# Fitting a minibinder to the helical face of an ArsR family regulator

The surface this binder covers is mostly helical and largely polar. A run of serine, asparagine and glutamine side chains leads into a small patch of alanine and leucine, with arginines just beyond it. Glutamates lie to one side, and neighboring strands contribute a lysine, a valine and a tyrosine. It belongs to a DNA-binding transcriptional regulator of the ArsR family, from Thermomonosporaceae.

Target sequence: MPDQATGGPREAAQLGCGAAVEPPSEKLREFLKGLASEQRQQMLELFAGGVELTVGTVAERLGIGQSNASQQLALLRRGGLLTSRKDGKQVRYRVDTLAVERSLTELQNYLRTCCPPSDTGDG

The binder is a 63-residue miniprotein with three helices.

Starting sequence: SIDEKKAIEIAEEIILNLEGEPLDLKEFKEFRKKFLSEPMSEENKKEAKELFDIYEKYLEKKQ

Computed backbone of the complex, before any changes:
């Protein structure tokens, strides 16, 4: 189904997205930035099952320094992949499931709107 | 690129994780030196320097 693009699909096909498509939100962009690191992707795996981890535990499990781990955890929280809570003098991180689900839904909606299947082009 | 508000928030989170409390400018300069002395990739070190440059200026403004 073509969108509101005037003049046909040539511009959309060359650029991927037509002018009628809203750009990704800042939250979605931060989410993608948070995932754009192999180290952070590996770090996220530690949180499987909804566990809460401290900076020290993450650093130990990955074999990296606490400063490096703290920086990467902060970037993951900024991207909405993790949330944190204060537990006494320690900060504990966990997956922010709702924020992740919202970002994934937005990304999927963006791609469906930006780049719908080209079935009508097979004609 | 990272805007000033985001850089300040990330820096404050890193400081809370490692120090447990806010730092004044003098303490931050010592913290920054210690932080960057740890082994880490050049990419991570460059990113940290960018965050901390912004945060240091923020603290200078507050002095």
């Amino acid at each position: 189904m073509p969108d509101q693009a005037t003049g046909g699909p040539r511009e959309a096909a060359q650029l991927g997205c037509g002018a009628a498509v809203e750009p990704p939100s800042e939250k979605l962009r931060e989410f993608l930035k948070g995932l754009a690191s192999e180290q952070r992707q590996q770090m996220l795996e530690l949180f499987a099952g909804g566990v809460e981890l401290t900076v020290g535990t993450v650093a130990e499990r990955l074999g990296i320094g606490q400063s490096n781990a703290s920086q990467q955890l902060a970037l993951l929280r900024r991207g909405g992949l993790l949330t944190s809570r204060k537990d006494g003098k320690q900060v504990r991180y966990r997956v922010d499931t709702l924020a992740v689900e919202r970002s994934l839904t937005e990304l999927q909606n963006y791609l469906r709107t930006c780049c719908p299947p080209s079935d009508t082009g097979d004609g | 690129s990272i805007d000033e508000k985001k850089a300040i928030e990330i820096a404050e989170e890193i400081i809370l994780n490692l120090e447990g409390e806010p730092l004044d400018l003098k303490e931050f300069k010592e913290f920054r030196k210690k932080f960057l002395s740890e082994p880490m990739s050049e990419e991570n070190k460059k990113e940290a320097k960018e965050l901390f440059d912004i945060y240091e200026k923020y603290l200078e403004k507050k002095q």

However believable they look, the structures and binding effects described here are computed, not measured. Each step makes one substitution in the parent, the best design so far, and only a variant that ranks better takes its place.

## The polar center

The first step, p.Asn44Gly in the binder's third helix, is predicted to impair binding severely. In the parent, Asn44 hydrogen-bonds to the target's Gln39, Asn68 and Gln72, and its backbone bonds to Gln71. With glycine, the binder has no reliable modelled position on the target. Losing the side-chain amide is a likely cause, although glycine can also loosen a helix.

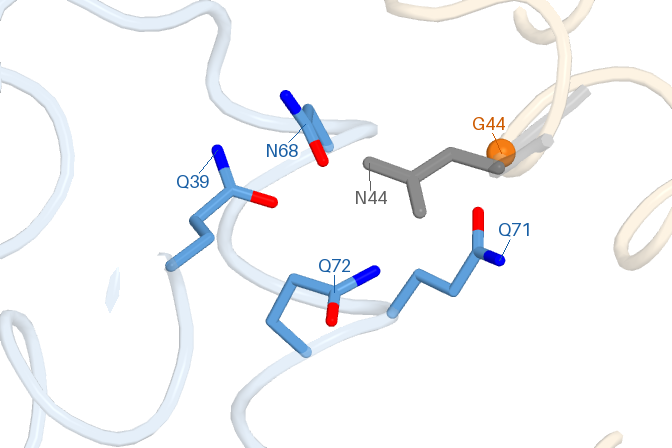
The p.Asn44Gly variant laid onto the parent's pose, with the old side chain in gray, the new residue in orange and target residues Gln39, Asn68, Gln71 and Gln72 in blue. These views use one predicted model apiece and draw its polar contacts as dashes; the text counts only contacts that most of the models share.

In the first helix, p.Asn17Phe ranks far worse than the parent. Asn17 rests against the target's Val55, Ser70 and Tyr93 and hydrogen-bonds to the serine and tyrosine. Phenylalanine still meets Val55 and Ser70 and reaches Val91, but it gives up Tyr93 and the hydrogen bonds. Hydrophobic bulk seems a poor trade here, even with a new salt bridge from binder Glu47 to target Arg40.

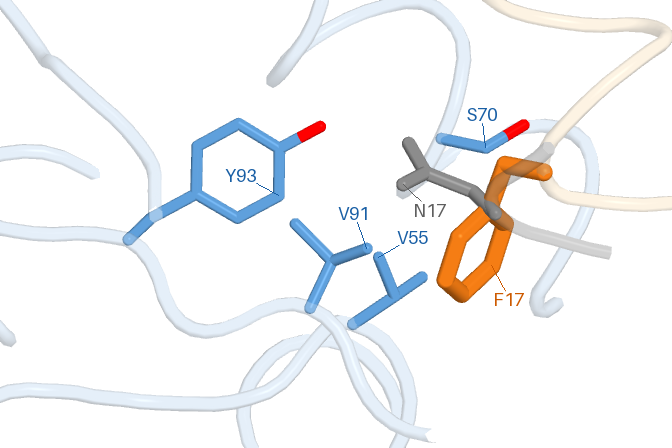
The p.Asn17Phe substitution beside target residues Val55, Ser70, Val91 and Tyr93.

Next comes p.Ala48Ser in the third helix, which is expected to hurt badly. Alanine only grazes the target's Gln71, whereas serine hydrogen-bonds to it, and binder Glu38 gains a contact with target Gly65. These gains do not explain the result. Serine's weaker preference for helices may play a part.

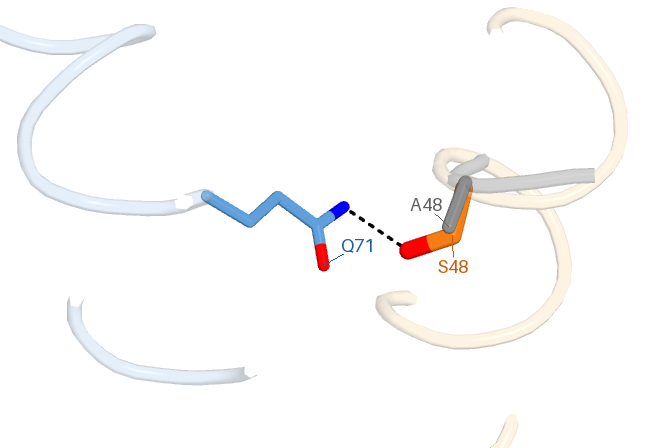
The p.Ala48Ser substitution next to target Gln71.

With p.Asn17Asp, the design ranks worse. Aspartate has nearly the shape of asparagine and keeps its packing and hydrogen-bond partners. Elsewhere, binder Glu13 bonds to target Ser84, binder Glu38 adds contacts with target Gly65 and the Asn68 backbone, and binder Met40 loses Asn68. Taken with the phenylalanine result, this suggests that position 17 suits a polar but neutral group, perhaps because a charge is costly to shield from water.

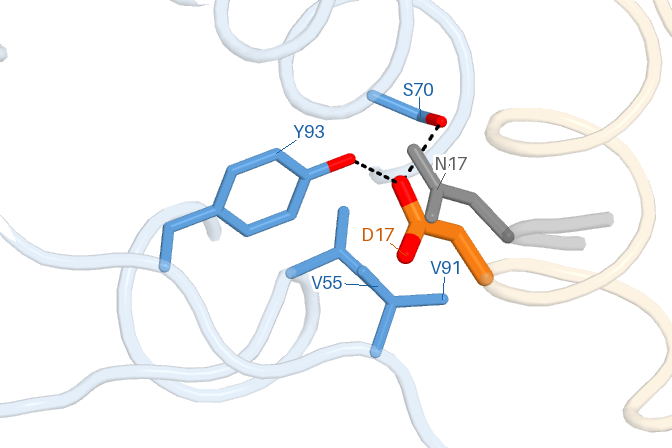
The p.Asn17Asp substitution among target residues Val55, Ser70, Val91 and Tyr93.

Back in the third helix, p.Asn44Ala is predicted to impair binding greatly. A methyl group cannot reproduce the amide's bonds to target Gln39, Asn68 and Gln72, and again no dependable complex emerges. Because alanine favors helices, the missing amide now looks a better explanation than flexibility for both substitutions at this position.

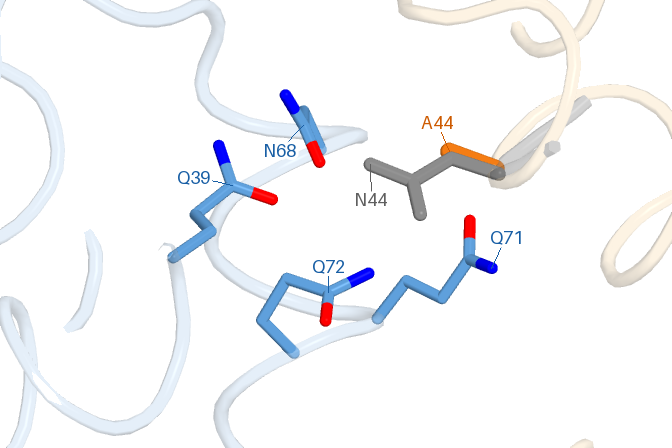
The p.Asn44Ala variant overlaid on the parent's pose, with target Gln39, Asn68, Gln71 and Gln72.

## The charged edge and the binder's loops

Near the start of the first helix, p.Lys6Glu leaves the ranking about where it was. Lys6 forms salt bridges with the target's Glu26 and Glu30, but also sits close to the positive Arg78. Glutamate keeps only the packing against Arg78. The lost attraction and the relieved repulsion may roughly cancel, and the parent keeps its lysine.

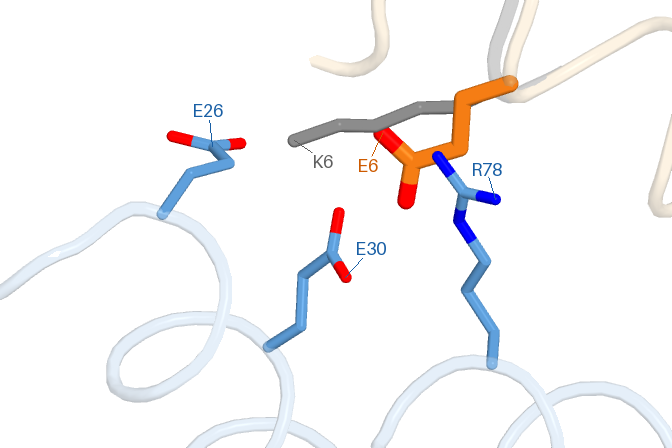
The p.Lys6Glu substitution with target residues Glu26, Glu30 and Arg78.

Another charge reversal, p.Glu38Arg in the loop after the second helix, ranks far worse. Glu38 lies against the target's Ser67 and hydrogen-bonds to its side chain and backbone. The arginine variant cannot be placed on the target with confidence. Arginine is longer and donates hydrogen bonds where glutamate accepts them, so it probably cannot grip the serine in the same way.

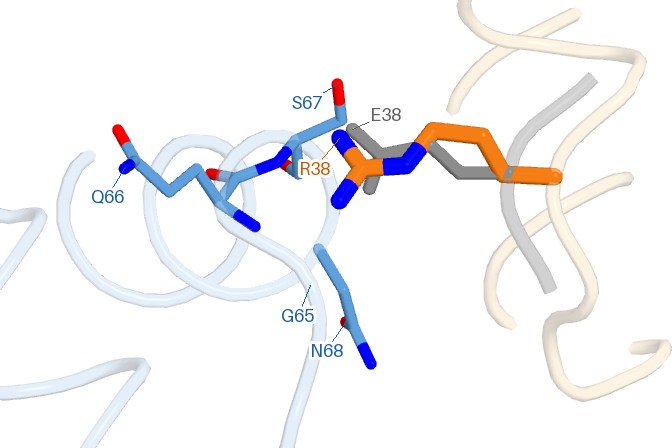
The p.Glu38Arg variant set onto the parent's pose, near target Gly65, Gln66, Ser67 and Asn68.

In the loop after the first helix, p.Pro22Lys makes no appreciable difference to predicted binding. Neither residue keeps a lasting contact with the target, which fits the outcome, although binder Ile10 picks up target Leu75. The starting design is still the parent.

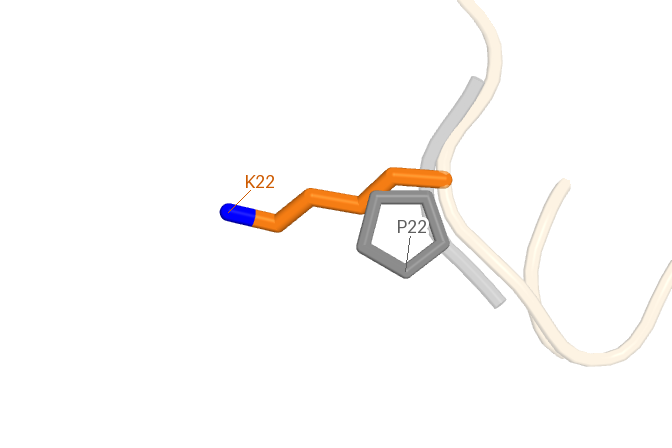
The p.Pro22Lys substitution, with no target residue near enough to draw.

At the binder's N-terminus, p.Ile2Phe is predicted to improve binding. Isoleucine has no stable partner on the target, while the phenylalanine ring settles against Leu75, plausibly covering hydrophobic surface that the shorter side chain misses. Binder Glu47 also gains a hydrogen bond to target Gln71, while binder Lys6 comes near the like-charged target Lys33. Phe2 is carried forward.

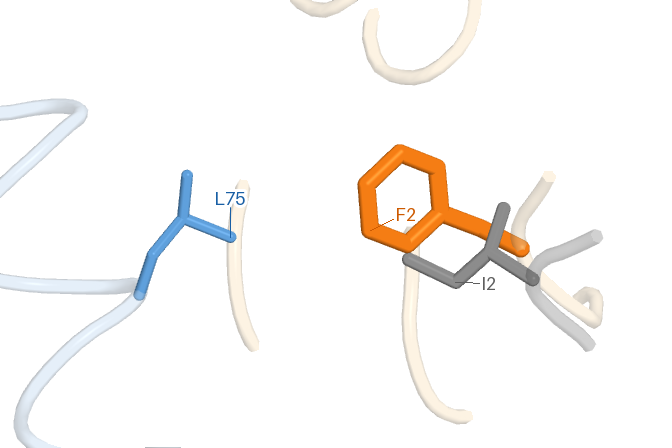
The p.Ile2Phe substitution beside target Leu75.

On this new parent, p.Lys6Ala is expected to help. Lysine bridges to the target's Glu26 and Glu30, but lies near the positive charges of Lys33 and Arg78. Alanine merely brushes Arg78. The salt bridges appear dispensable, perhaps because the nearby repulsion offsets them, and alanine suits a helix well. Ala6 joins Phe2 in the parent.

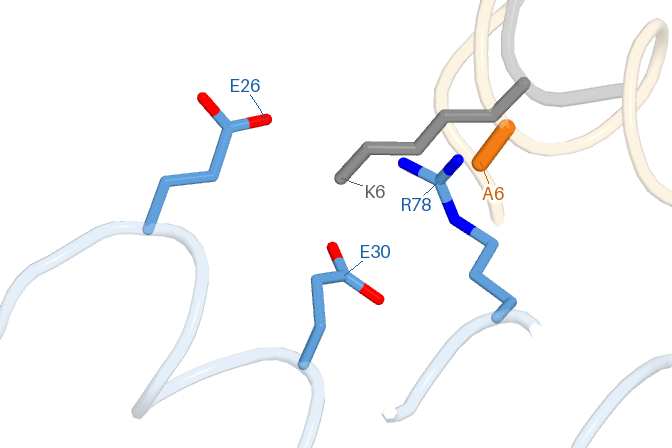
The p.Lys6Ala substitution with target Glu26, Glu30 and Arg78.

At the same position, p.Ala6Leu ranks worse. Leucine makes fuller contact with target Arg78 than alanine does, so lost packing is not the cause. A bulky hydrophobic group may be ill suited to such charged surroundings. Alanine stays.

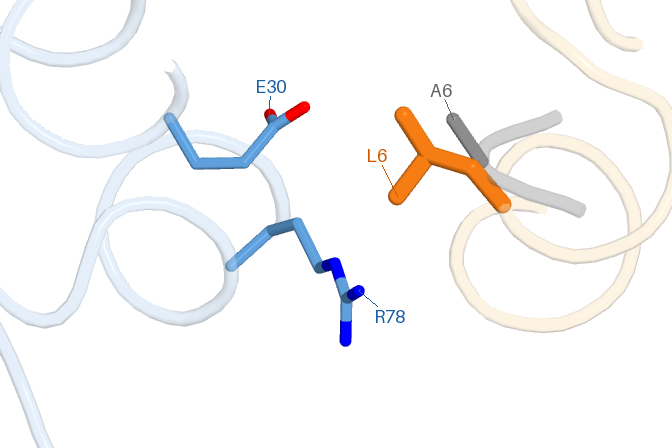
The p.Ala6Leu substitution near target Glu30 and Arg78.

## Along the first helix toward the target's strands

Midway along the first helix, p.Glu13Thr ranks better than the parent. Glu13 lies against the target's Ala74 and Arg77, with a salt bridge to Arg77 and a hydrogen bond to Tyr93. Threonine retains only the Ala74 contact, but new hydrogen bonds appear nearby: from the binder's Ile14 backbone to target Ser70, from binder Asn17 to the Ser70 backbone, and from the binder's Gly20 backbone to target Lys86. The shorter side chain may let the helix seat more closely. Thr13 is kept.

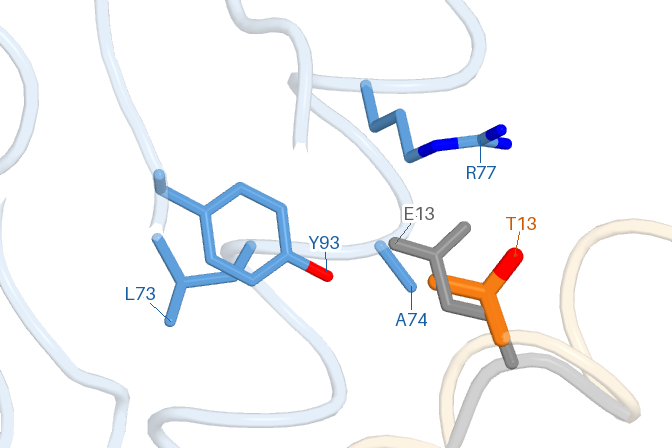
The p.Glu13Thr substitution among target residues Leu73, Ala74, Arg77 and Tyr93.

One turn along, p.Leu16Ala is expected neither to help nor to hurt. Leucine leans on the target's Lys86 and Val91, while alanine scarcely reaches Val91. That packing seems to contribute little, and the parent is unchanged.

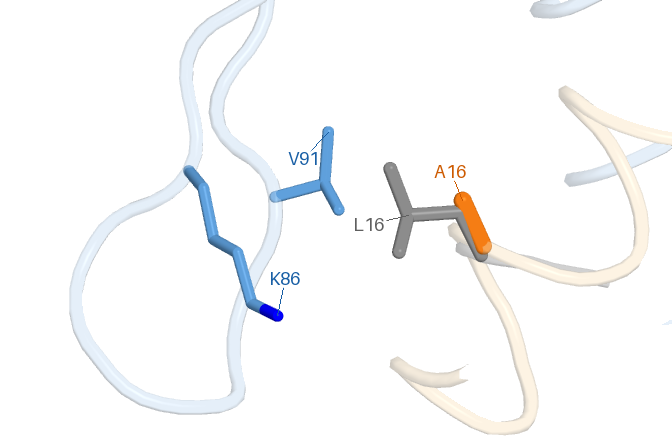
The p.Leu16Ala substitution beside target Lys86 and Val91.

The next step, p.Ile14His, is predicted to impair binding sharply. Ile14 presses against target Gln71 while its backbone bonds to Ser70, and with histidine no trustworthy binding arrangement is found. A polar ring may fit poorly where a branched aliphatic group meets the target helix, though one variant cannot separate shape from polarity.

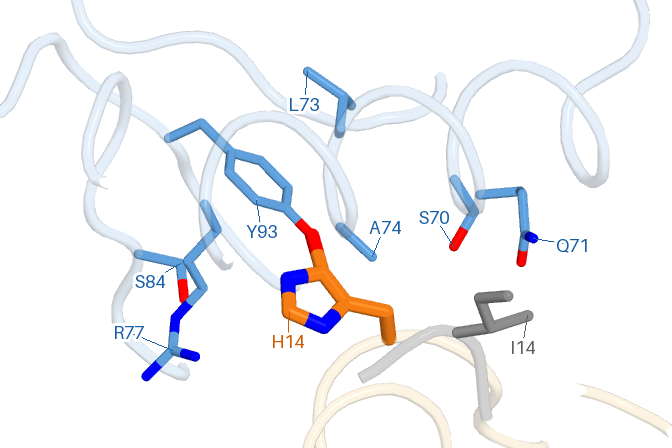
The p.Ile14His substitution with nearby target residues, including Ser70, Gln71, Ala74 and Tyr93.

## Around the polar stretch and back to the edge

Toward the end of the first helix, p.Leu18Met ranks about level with the parent. Methionine covers the same target residues as leucine: Gln66, Ser67 and Ser70. One hydrophobic side chain apparently stands in for another of similar size, and Leu18 remains.

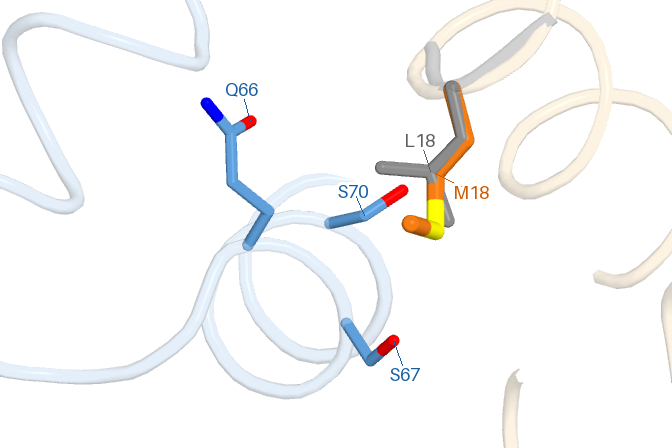
The p.Leu18Met substitution with target Gln66, Ser67 and Ser70.

In the third helix, p.Ala48Glu is expected to hurt. Like alanine, glutamate only skims target Gln71. Binder Ile14 gains packing on target Ser70, and binder Glu38 adds contacts with target Gly65 and the Gln66 backbone, none of which accounts for the decline. Since serine also ranks below alanine, this position may prefer a small nonpolar residue.

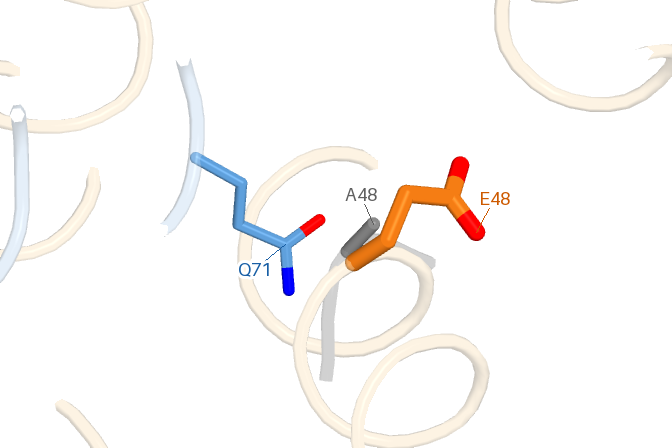
The p.Ala48Glu substitution next to target Gln71.

Predicted binding holds roughly steady with p.Leu18Val. Valine gives up leucine's contacts with target Gln66 and Ser67 and hardly meets Ser70. The binder's Ile14 backbone and Asn17 also lose hydrogen bonding to that serine. Position 18 appears tolerant, and the result cautions against crediting any single Ser70 bond for the predicted gain from Thr13. The parent keeps leucine.

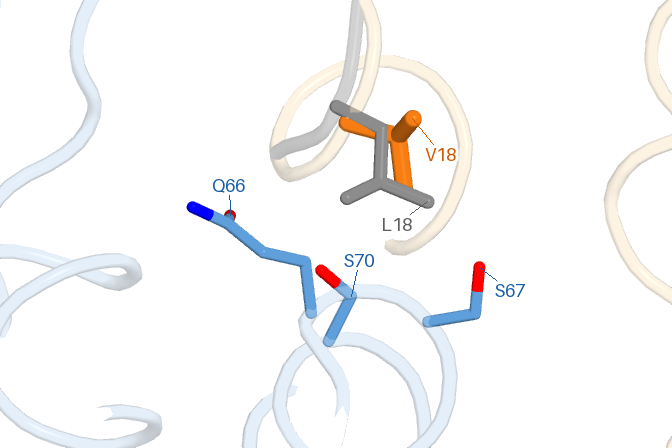
The p.Leu18Val substitution near target Gln66, Ser67 and Ser70.

At the charged edge, p.Ala6Glu ranks about the same as the parent and is not adopted. Alanine lightly touches target Glu30 and Arg78, whereas glutamate forms a salt bridge with Lys33 and rests on Arg78. Binder Asp3 also no longer sits near the like-charged target Glu26. These favorable-looking changes bring no clear predicted benefit, again suggesting that salt bridges at this edge are worth little on balance.

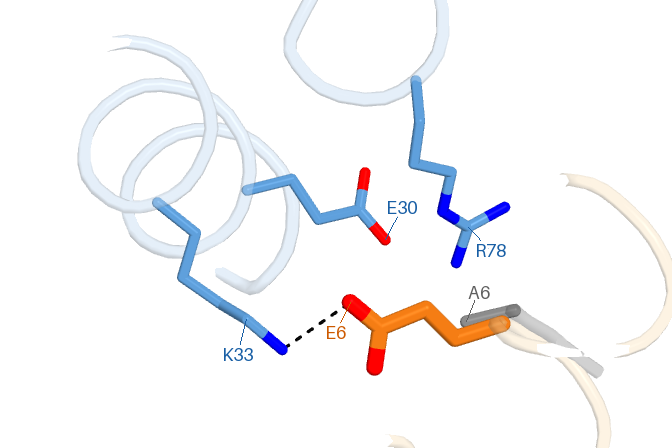
The p.Ala6Glu substitution with target residues Glu30, Lys33 and Arg78.

## The whole interface

The best design carries p.Ile2Phe, p.Lys6Ala and p.Glu13Thr. It ranks far better than the starting design, and its interface is predicted with confidence.

Final sequence: SFDEKAAIEIAETIILNLEGEPLDLKEFKEFRKKFLSEPMSEENKKEAKELFDIYEKYLEKKQ

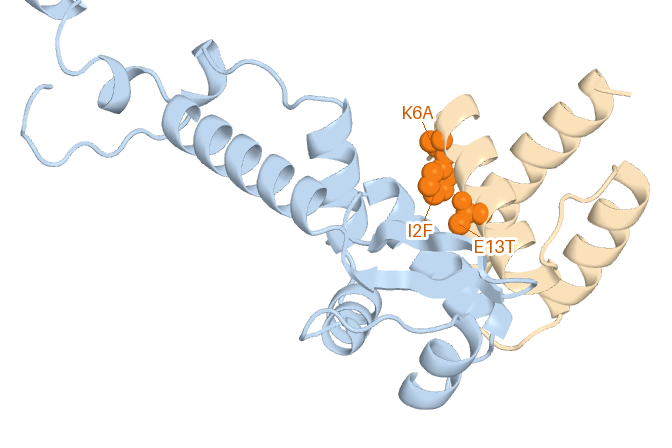
The final complex, with the target in pale blue, the binder in pale orange and the side chains that differ from the start as orange spheres.

The predictions favor a binder that matches the target's polar center closely. That means a neutral amide at binder position 17 for target Ser70 and Tyr93, another at 44 for Gln39 and Asn68, and a glutamate at 38 for Ser67. Beside target Gln71, they favor an aliphatic isoleucine at binder position 14 and a small alanine at 48.

Around that center, they favor an aromatic ring at binder position 2 to reach target Leu75, and a compact threonine at 13 against target Ala74. Alanine suits binder position 6, with glutamate about as good in the final background. Binder positions 16, 18 and 22 tolerate the substitutions tried.

The changes to avoid, by these predictions, are removing the amide at 44, placing a ring or a negative charge at 17, reversing the charge at 38, putting histidine at 14 or polar residues at 48, and using lysine or leucine at 6. An added hydrogen bond or salt bridge is not enough on its own to earn a better ranking on this surface.